# Interface Mutations in a Minibinder Against a Cwf19-like Domain

The target is a Cwf19-like C-terminal domain-containing protein from a Gracilibacteria bacterium, with the sequence: MINLGTREEYHKKLNGKERYGLEDCPFCTNIKEQEGHIIWKGKCWYIMHNMYPYSGNEKHLMAIPYTHKKCYLDLSDEEILDFKNVNIFLKEFFGEDNYFSCLRETIANRSVEHLHYHYIPGKLKGKYLRKMLMDQGFPIKEEL

The starting design is an 80-residue minibinder: QYITKEELKELRDYVENEPVSSMSDVNRLIHALNREMGSEFFKAFEDFEDKNPEPSDKEAKDFMRDWLKKHGGKYVKKGQ

Predicted starting complex, target first:
């Protein structure tokens, strides 16, 4: 079983800082410490379990470029092309399971500056998944 | 992969005794079961919502309690 934390533990780990940047990045300087959570390594990207998933679900994954990139347009041509391989793996990993993907594109909308795509299991029609995403700041209607 | 008998009892007690007055309360229970039971529980809960769209918070708690009663023992490593 993958060792996963809670959102409360993540916010405690942040210890009041607004976000991780280049000098304290968990996705480029601490990759060895996350090795047990990495499930795929490609040419330009790696995929890992989110260590603090929104729902405790081990299938909440992130795709992360090795190089500290901030925004989509900072990606190299090679990184963009290799992103297809990321999605080939993800399709195999999820199989018939429902999931969606998202990118918090602007720095102000995420707690880690290093670019990372989320892959979150579930159906967006689900009552409790909607509430959970609202709690993470997604603009989803709470009304049932 | 596995939890202790004590951890299972604590989880069952938590689900049984935690008052549920909001969706956030239910989501805390879902988070706990996802962490301890993994994707088997998550798939079961998704199926429950497919068959029971927009369940009440009580219905969701009852499902989790019943699921944990029926399936929780599979996650305890047996003494050999």
């Amino acid at each position: 079983m993958i060792n996963l934390g809670t959102r409360e533990e993540y916010h405690k780990k942040l210890n009041g800082k607004e976000r991780y940047g280049l000098e304290d990045c968990p996705f480029c300087t601490n990759i060895k410490e996350q090795e047990g959570h990495i499930i795929w390594k490609g040419k330009c990207w790696y995929i890992m379990h989110n260590m603090y998933p929104y729902s405790g679900n081990e299938k909440h994954l992130m795709a992360i470029p090795y190089t500290h990139k901030k925004c989509y347009l900072d990606l190299s041509d090679e990184e963009i092309l290799d992103f297809k391989n990321v999605n080939i793996f993800l399709k195999e990993f999820f199989g018939e399971d429902n999931y969606f993907s998202c990118l918090r594109e602007t720095i102000a909308n995420r707690s880690v500056e290093h670019l990372h795509y989320h892959y979150i299991p579930g159906k967006l029609k689900g009552k409790y998944l909607r509430k959970m995403l609202m709690d993470q700041g997604f603009p989803i209607k709470e009304e049932l | 992969q596995y939890i202790t008998k004590e951890e299972l009892k604590e989880l069952r007690d938590y689900v049984e005794n935690e008052p549920v007055s909001s969706m956030s309360d239910v989501n805390r229970l879902i988070h706990a079961l996802n962490r301890e039971m993994g994707s088997e529980f998550f798939k079961a809960f998704e199926d429950f919502e497919d068959k029971n769209p927009e369940p009440s918070d009580k219905e969701a708690k009852d499902f989790m309690r019943d699921w944990l009663k029926k399936h929780g023992g599979k996650y305890v490593k047996k003494g050999q």

The site comprises a target helix bearing K127, Y128, R130 and K131, the preceding stretch from P121 to G126, and a loop from S55 to K59. The binder meets it with helices 2, 3 and 4 and the loop joining the last two. All structures and binding effects here are model predictions, and experiments might show otherwise. Each candidate is built from, and compared with, the current lead, initially the starting design.

## Helix 3 and the contacts around target Y128

Once F42→Y and E46→L are in the sequence, predicted affinity is essentially unchanged. On binder helix 3, Y42 keeps the phenylalanine's packing on target N57 and P121 but loses G122. L46 reaches that glycine instead, giving up the glutamate's hydrogen bond to the target K123 backbone. These exchanges may cancel, and neither mutation is kept.

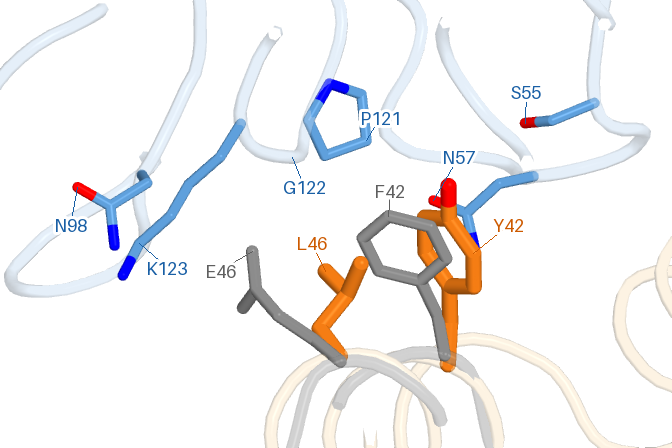
F42→Y and E46→L near target N57, P121, G122 and K123, with old side chains in gray, new ones in orange and target residues in blue. These views use one predicted model apiece and draw its polar contacts as dashes; some don't hold up in repeat predictions, and the text doesn't count them.

The modeled complex suggests that D57→Q, in binder helix 4, loosens binding relative to the current lead. The aspartate forms a salt bridge with target K127 and a hydrogen bond to Y128. Neutral glutamine offers only a backbone hydrogen bond to Y128, so the lost charge pairing is a likely cause.

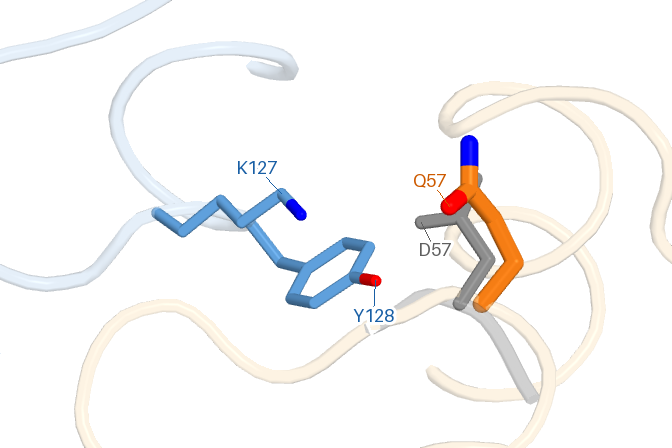
D57→Q beside target K127 and Y128.

Introduced into the current lead, F45→I produces a predicted loss in binding. Binder F45 rests against target Y128 from helix 3, whereas isoleucine makes no persistent contact. Although still hydrophobic, the shorter, branched side chain probably lacks the reach and flat face of the ring.

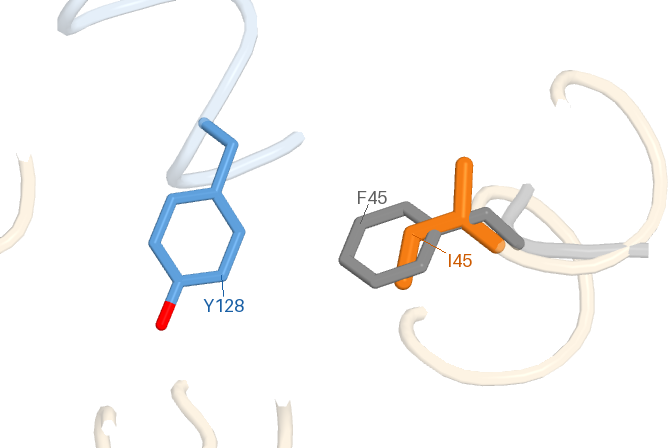
F45→I beside target Y128.

## Helix 2 and the loop after helix 3

Introducing N27→V and E46→Q into the binder increases its predicted affinity. In helix 2, the asparagine touches target Y128 and hydrogen-bonds to its backbone; valine instead lies against target K131 and M132, whose largely nonpolar side chains suit it. Q46 trades the target K123 contacts for packing on G122, and binder S39 gains hydrogen bonds to target E58. Neither mutation can be credited alone, and both are carried forward in the new lead.

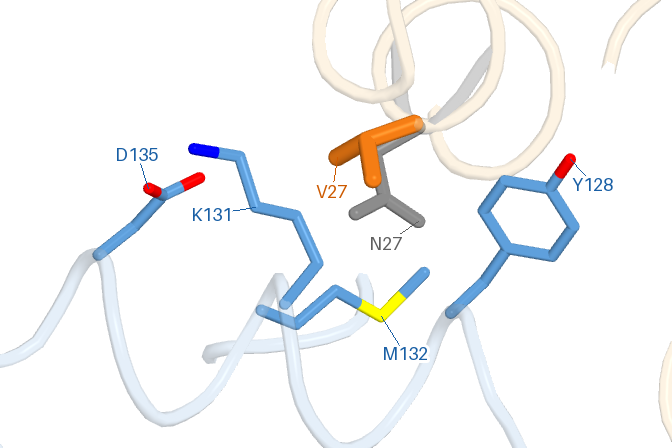
N27→V near target Y128, K131 and M132.

With E49→K and E54→F in place, expected affinity is far lower, and no reliable bound arrangement emerges. In the lead, binder E49 touches target G126 and hydrogen-bonds to the K127 backbone, while binder E54, in the loop, pairs with target R130. Removing both acids and adding a lysine plausibly disfavors this basic surface, though the individual effects are unresolved.

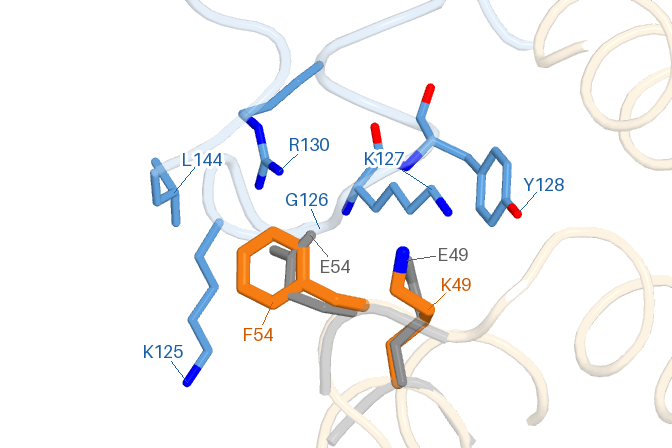
E49→K and E54→F near target G126, K127 and R130, with the variant laid onto the earlier design's pose.

Modeling suggests that V27→W weakens binding. Tryptophan keeps the valine's contacts with target K131 and M132, extends to S55 and Y128, and hydrogen-bonds to D135. However, binder I30 loses target M132, and binder R35 loses its bond to the target L4 backbone. The large ring may gain its contacts by displacing its neighbors.

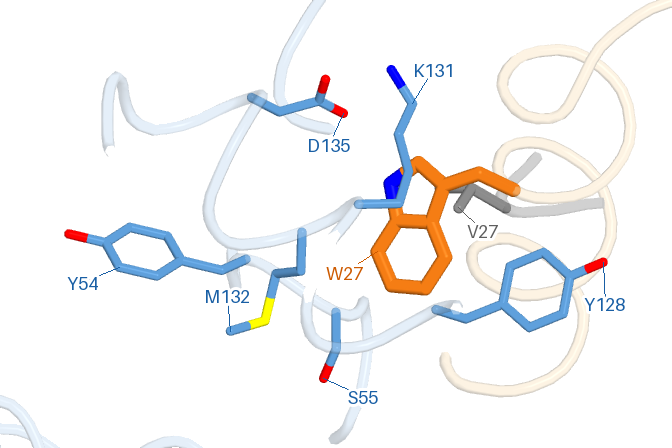
V27→W among target S55, Y128, K131, M132 and D135.

Placed in the lead's loop, P55→Y brings a computed loss in binding. Tyrosine preserves the backbone hydrogen bond to target K127 and adds packing there, but binder M23, V26 and V27 lose contact with target E142, Y128 and M132, respectively. Proline restricts backbone motion, so it may help hold the binder in register.

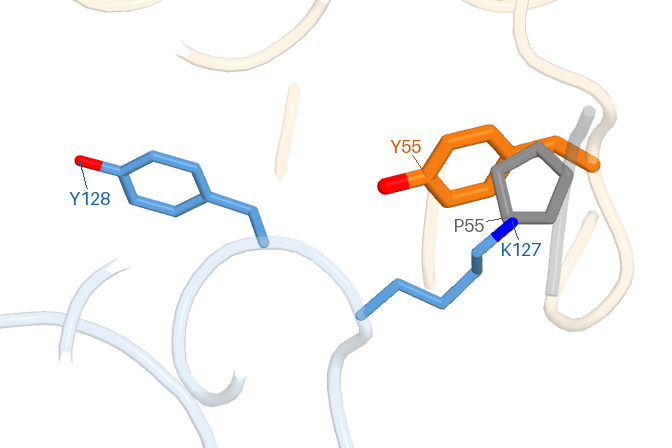
P55→Y beside target K127 and Y128.

Introducing D50→E and E54→H leaves predicted affinity about the same. At binder position 50, in helix 3, the longer acid maintains the salt bridge with target K123. Histidine gives up the bridge to target R130 without a lasting replacement, suggesting that this pairing contributes little. The lead stands.

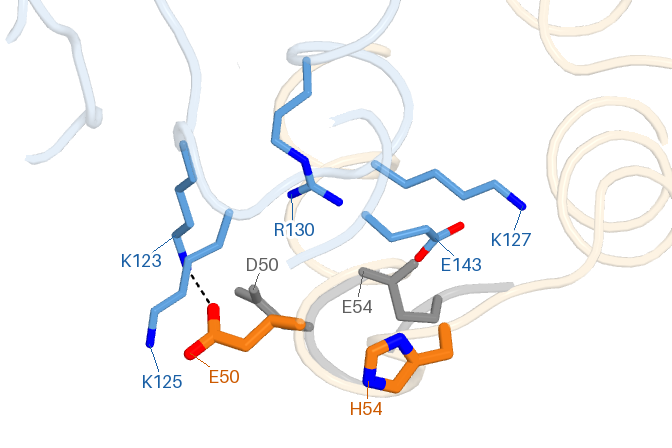
D50→E and E54→H near target K123 and R130.

## The surface around target P121 and the flanking contacts

Once F42→W is in the sequence, predicted affinity is higher. In the current lead, binder F42 lies against target N57 and P121. Tryptophan retains both, adds G122 and L129, and hydrogen-bonds to the target P121 backbone. The indole appears to fill this space more completely while supplying an NH donor that phenylalanine lacks. This candidate becomes the current lead.

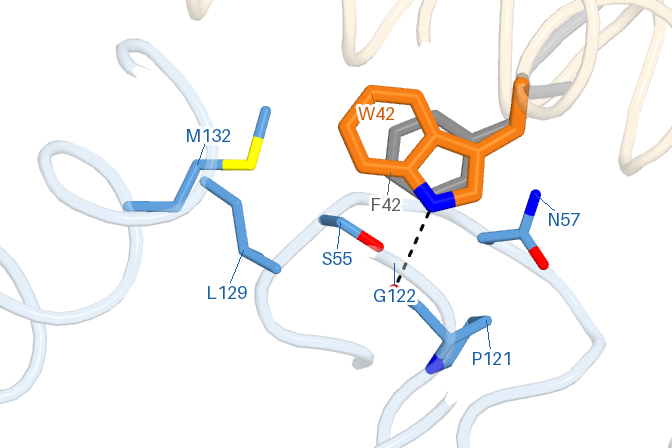
F42→W among target N57, P121, G122 and L129.

The modeled complex suggests that D50→Q does not appreciably change binding. The binder's salt bridge with target K123 becomes a neutral hydrogen bond. Together with the earlier glutamate result, this implies that a polar partner suffices here. D50 is retained.

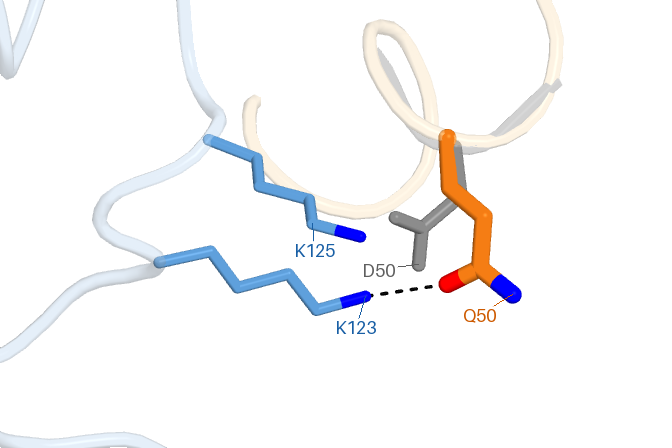
D50→Q near target K123 and K125.

Introduced together, G38→Y and P55→R produce a large predicted loss in binding, leaving the binder's placement uncertain. Binder G38, in the loop before helix 3, only grazes target N57 and E58, and tyrosine may be too bulky for that turn. Arginine removes the loop proline and puts a positive charge near target K127. Either mutation could be responsible.

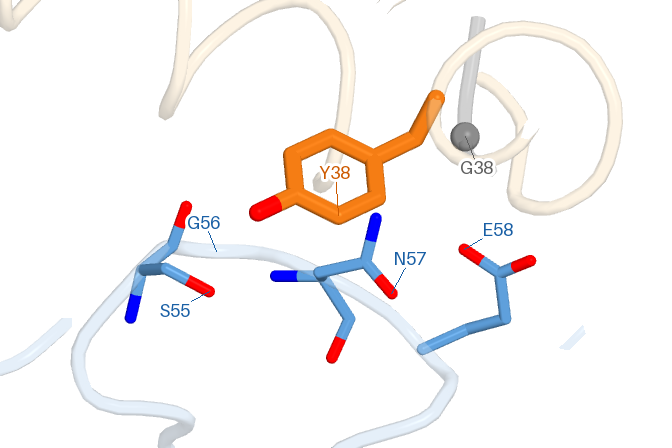
G38→Y near target G56, N57 and E58, with the variant laid onto the earlier design's pose.

## The loop facing target R130

Introducing E54→K into the binder leaves its computed affinity essentially unchanged. The salt bridge with target R130 disappears, and lysine finds no stable partner. Tolerance of a charge reversal suggests that this loop position is solvent-exposed, where ion pairs are often worth little. The mutation is not adopted.

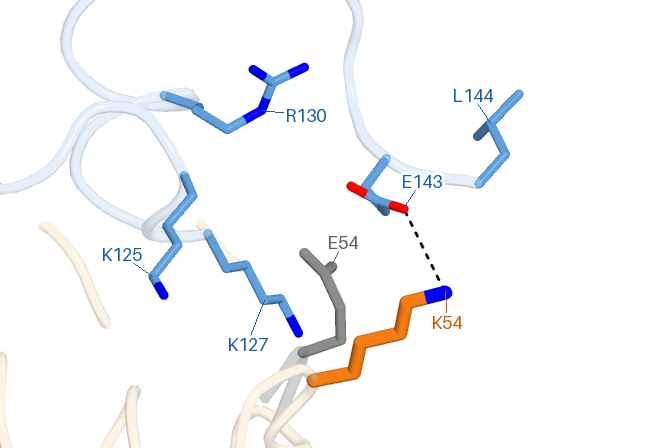
E54→K near target K127, R130 and E143.

With E54→Y and A60→V in the sequence, expected affinity is lower. Tyrosine abandons target R130 and merely brushes L144. Valine, like the alanine it replaces in binder helix 4, contacts target Y128, but nearby binder D57 loses its salt bridge with target K127. Since position 54 tolerates other substitutions, crowding by valine is plausible, although neither mutation is tested alone.

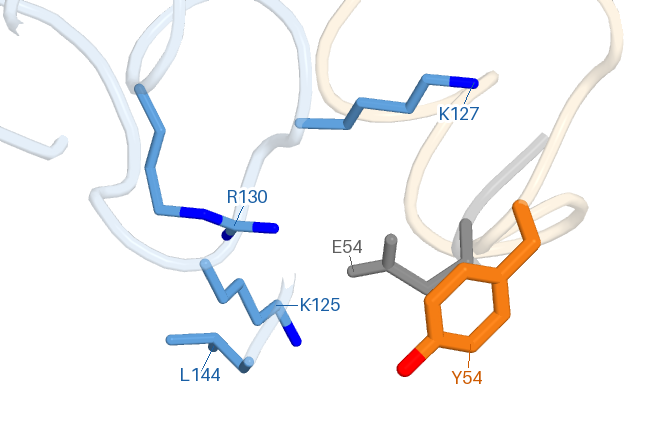
E54→Y near target K127, R130 and L144.

According to the modeled complex, E54→R makes little difference to binding. The binder exchanges its salt bridge with target R130 for one with target E143. Charges of either sign thus find a partner here without any evident advantage, and the lead keeps E54.

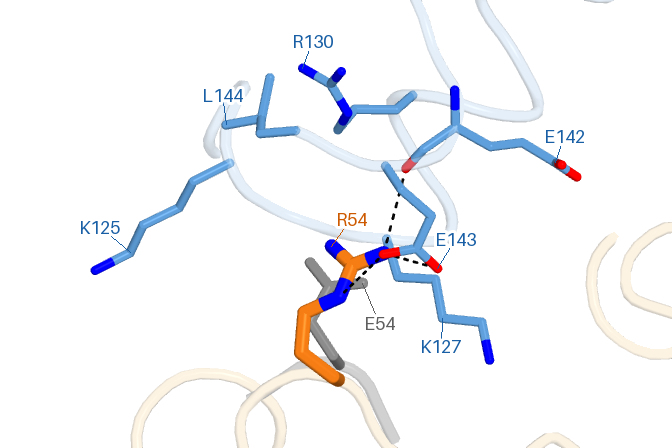
E54→R near target R130 and E143.

## The N terminus and the faces of helices 2 and 3

Applied to the current lead, Q1→N and W42→F produce a large predicted loss in binding. The shorter N-terminal amide still touches target M1 but no longer hydrogen-bonds to its backbone. Phenylalanine forfeits target L129 and the bond to the P121 backbone, and binder N34 and S39 lose hydrogen bonds to target N57. The earlier isolated F42→W result points to the reversion as a contributor, though Q1→N may add to the loss.

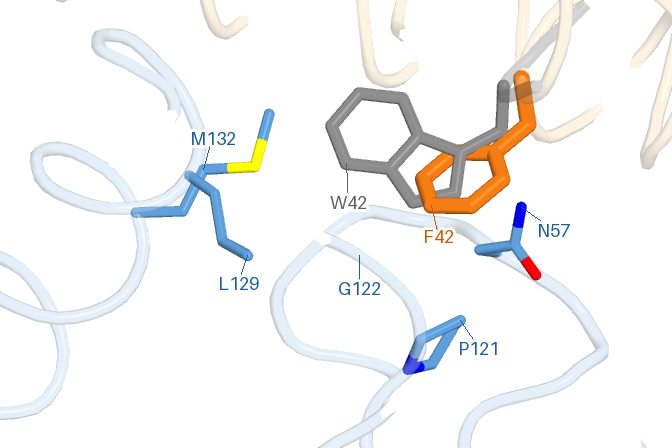
W42→F among target N57, P121, G122 and L129.

Introducing F45→K sharply decreases the binder's predicted affinity. As with isoleucine, packing on target Y128 is lost, and binder H31, N34 and S39 also lose hydrogen bonds to the target loop at Y54 and N57. Lysine probably compounds the missing ring by placing a charge in a nonpolar environment.

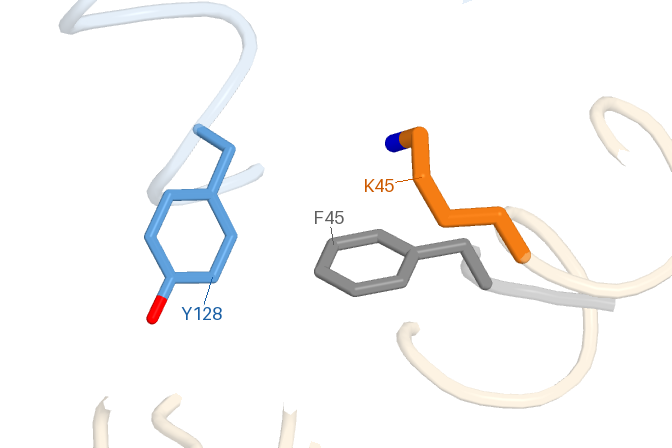
F45→K beside target Y128.

Once E49→Y is present, computed affinity is far lower. Like the glutamate, tyrosine contacts target G126 and hydrogen-bonds to the K127 backbone, so the local contacts do not explain the drop. Farther away, binder M23 loses target K131, and binder H31 and N34 lose bonds to target Y54 and N57. A carboxylate may better suit the start of the target helix, where backbone NH groups and lysines favor negative charge.

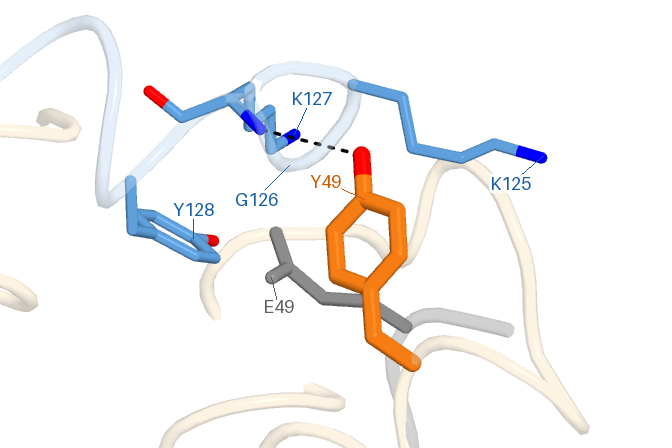
E49→Y near target K125, G126, K127 and Y128.

Modeling suggests that S24→R and R35→I, both in binder helix 2, greatly loosen binding, and it yields no dependable complex. S24 only skims target K131, so arginine there could bring like charges together. Isoleucine cannot reproduce the side-chain hydrogen bonding of R35, which engages the target L4 backbone. The two effects cannot be separated.

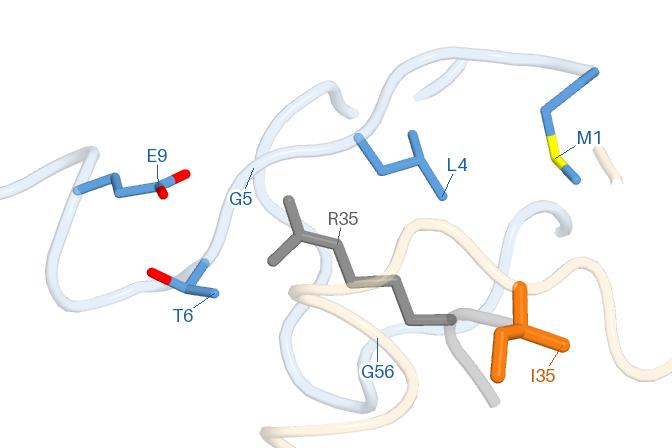
R35→I near target L4, G5 and T6, with the variant laid onto the earlier design's pose.

## The resulting interface

The best design carries N27→V, F42→W and E46→Q. It is predicted to bind far better than the starting design, with a confidently modeled interface, and its sequence is: QYITKEELKELRDYVENEPVSSMSDVVRLIHALNREMGSEFWKAFQDFEDKNPEPSDKEAKDFMRDWLKKHGGKYVKKGQ

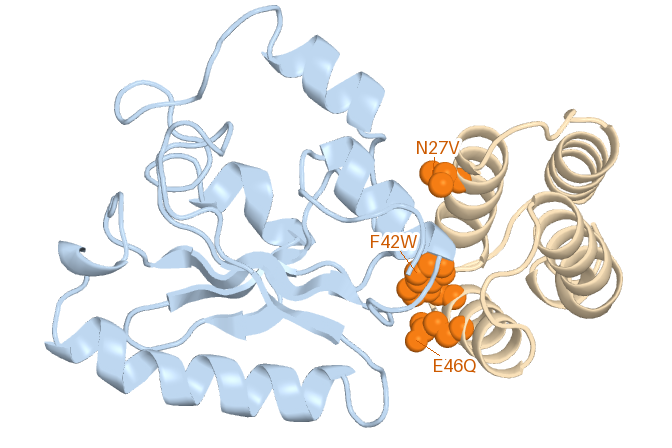
The whole final complex, with the target in pale blue, the binder in pale orange and side chains that differ from the start as orange spheres.

The predictions favor a binder that surrounds target Y128 with nonpolar side chains, supplied here by M23, V26, I30, A60 and F45, where the aromatic ring outperforms both alternatives. At binder position 42 they favor tryptophan, which spans target N57, P121, G122 and L129 and bonds to the backbone. At position 27, compact valine against target K131 and M132 is preferred to tryptophan, although its gain over asparagine is seen only alongside Q46.

Among polar contacts, the predictions favor acids at binder positions 49 and 57, facing target K127, with proline at 55 between them. Hydrogen bonds from binder H31, N34 and S39 to the target loop spanning Y54 to E58 also appear worth preserving, as several much weaker candidates lose some of them. Binder position 50 accepts an acid or an amide, and position 54 accepts either charge.

The modeled results argue against removing the rings at binder positions 42 and 45, neutralizing D57, or placing bulky aromatics at 27, 49 or 55. New positive charges at 24, 49 or 55, beside target lysines, are also suspect, though that evidence comes only from paired mutations.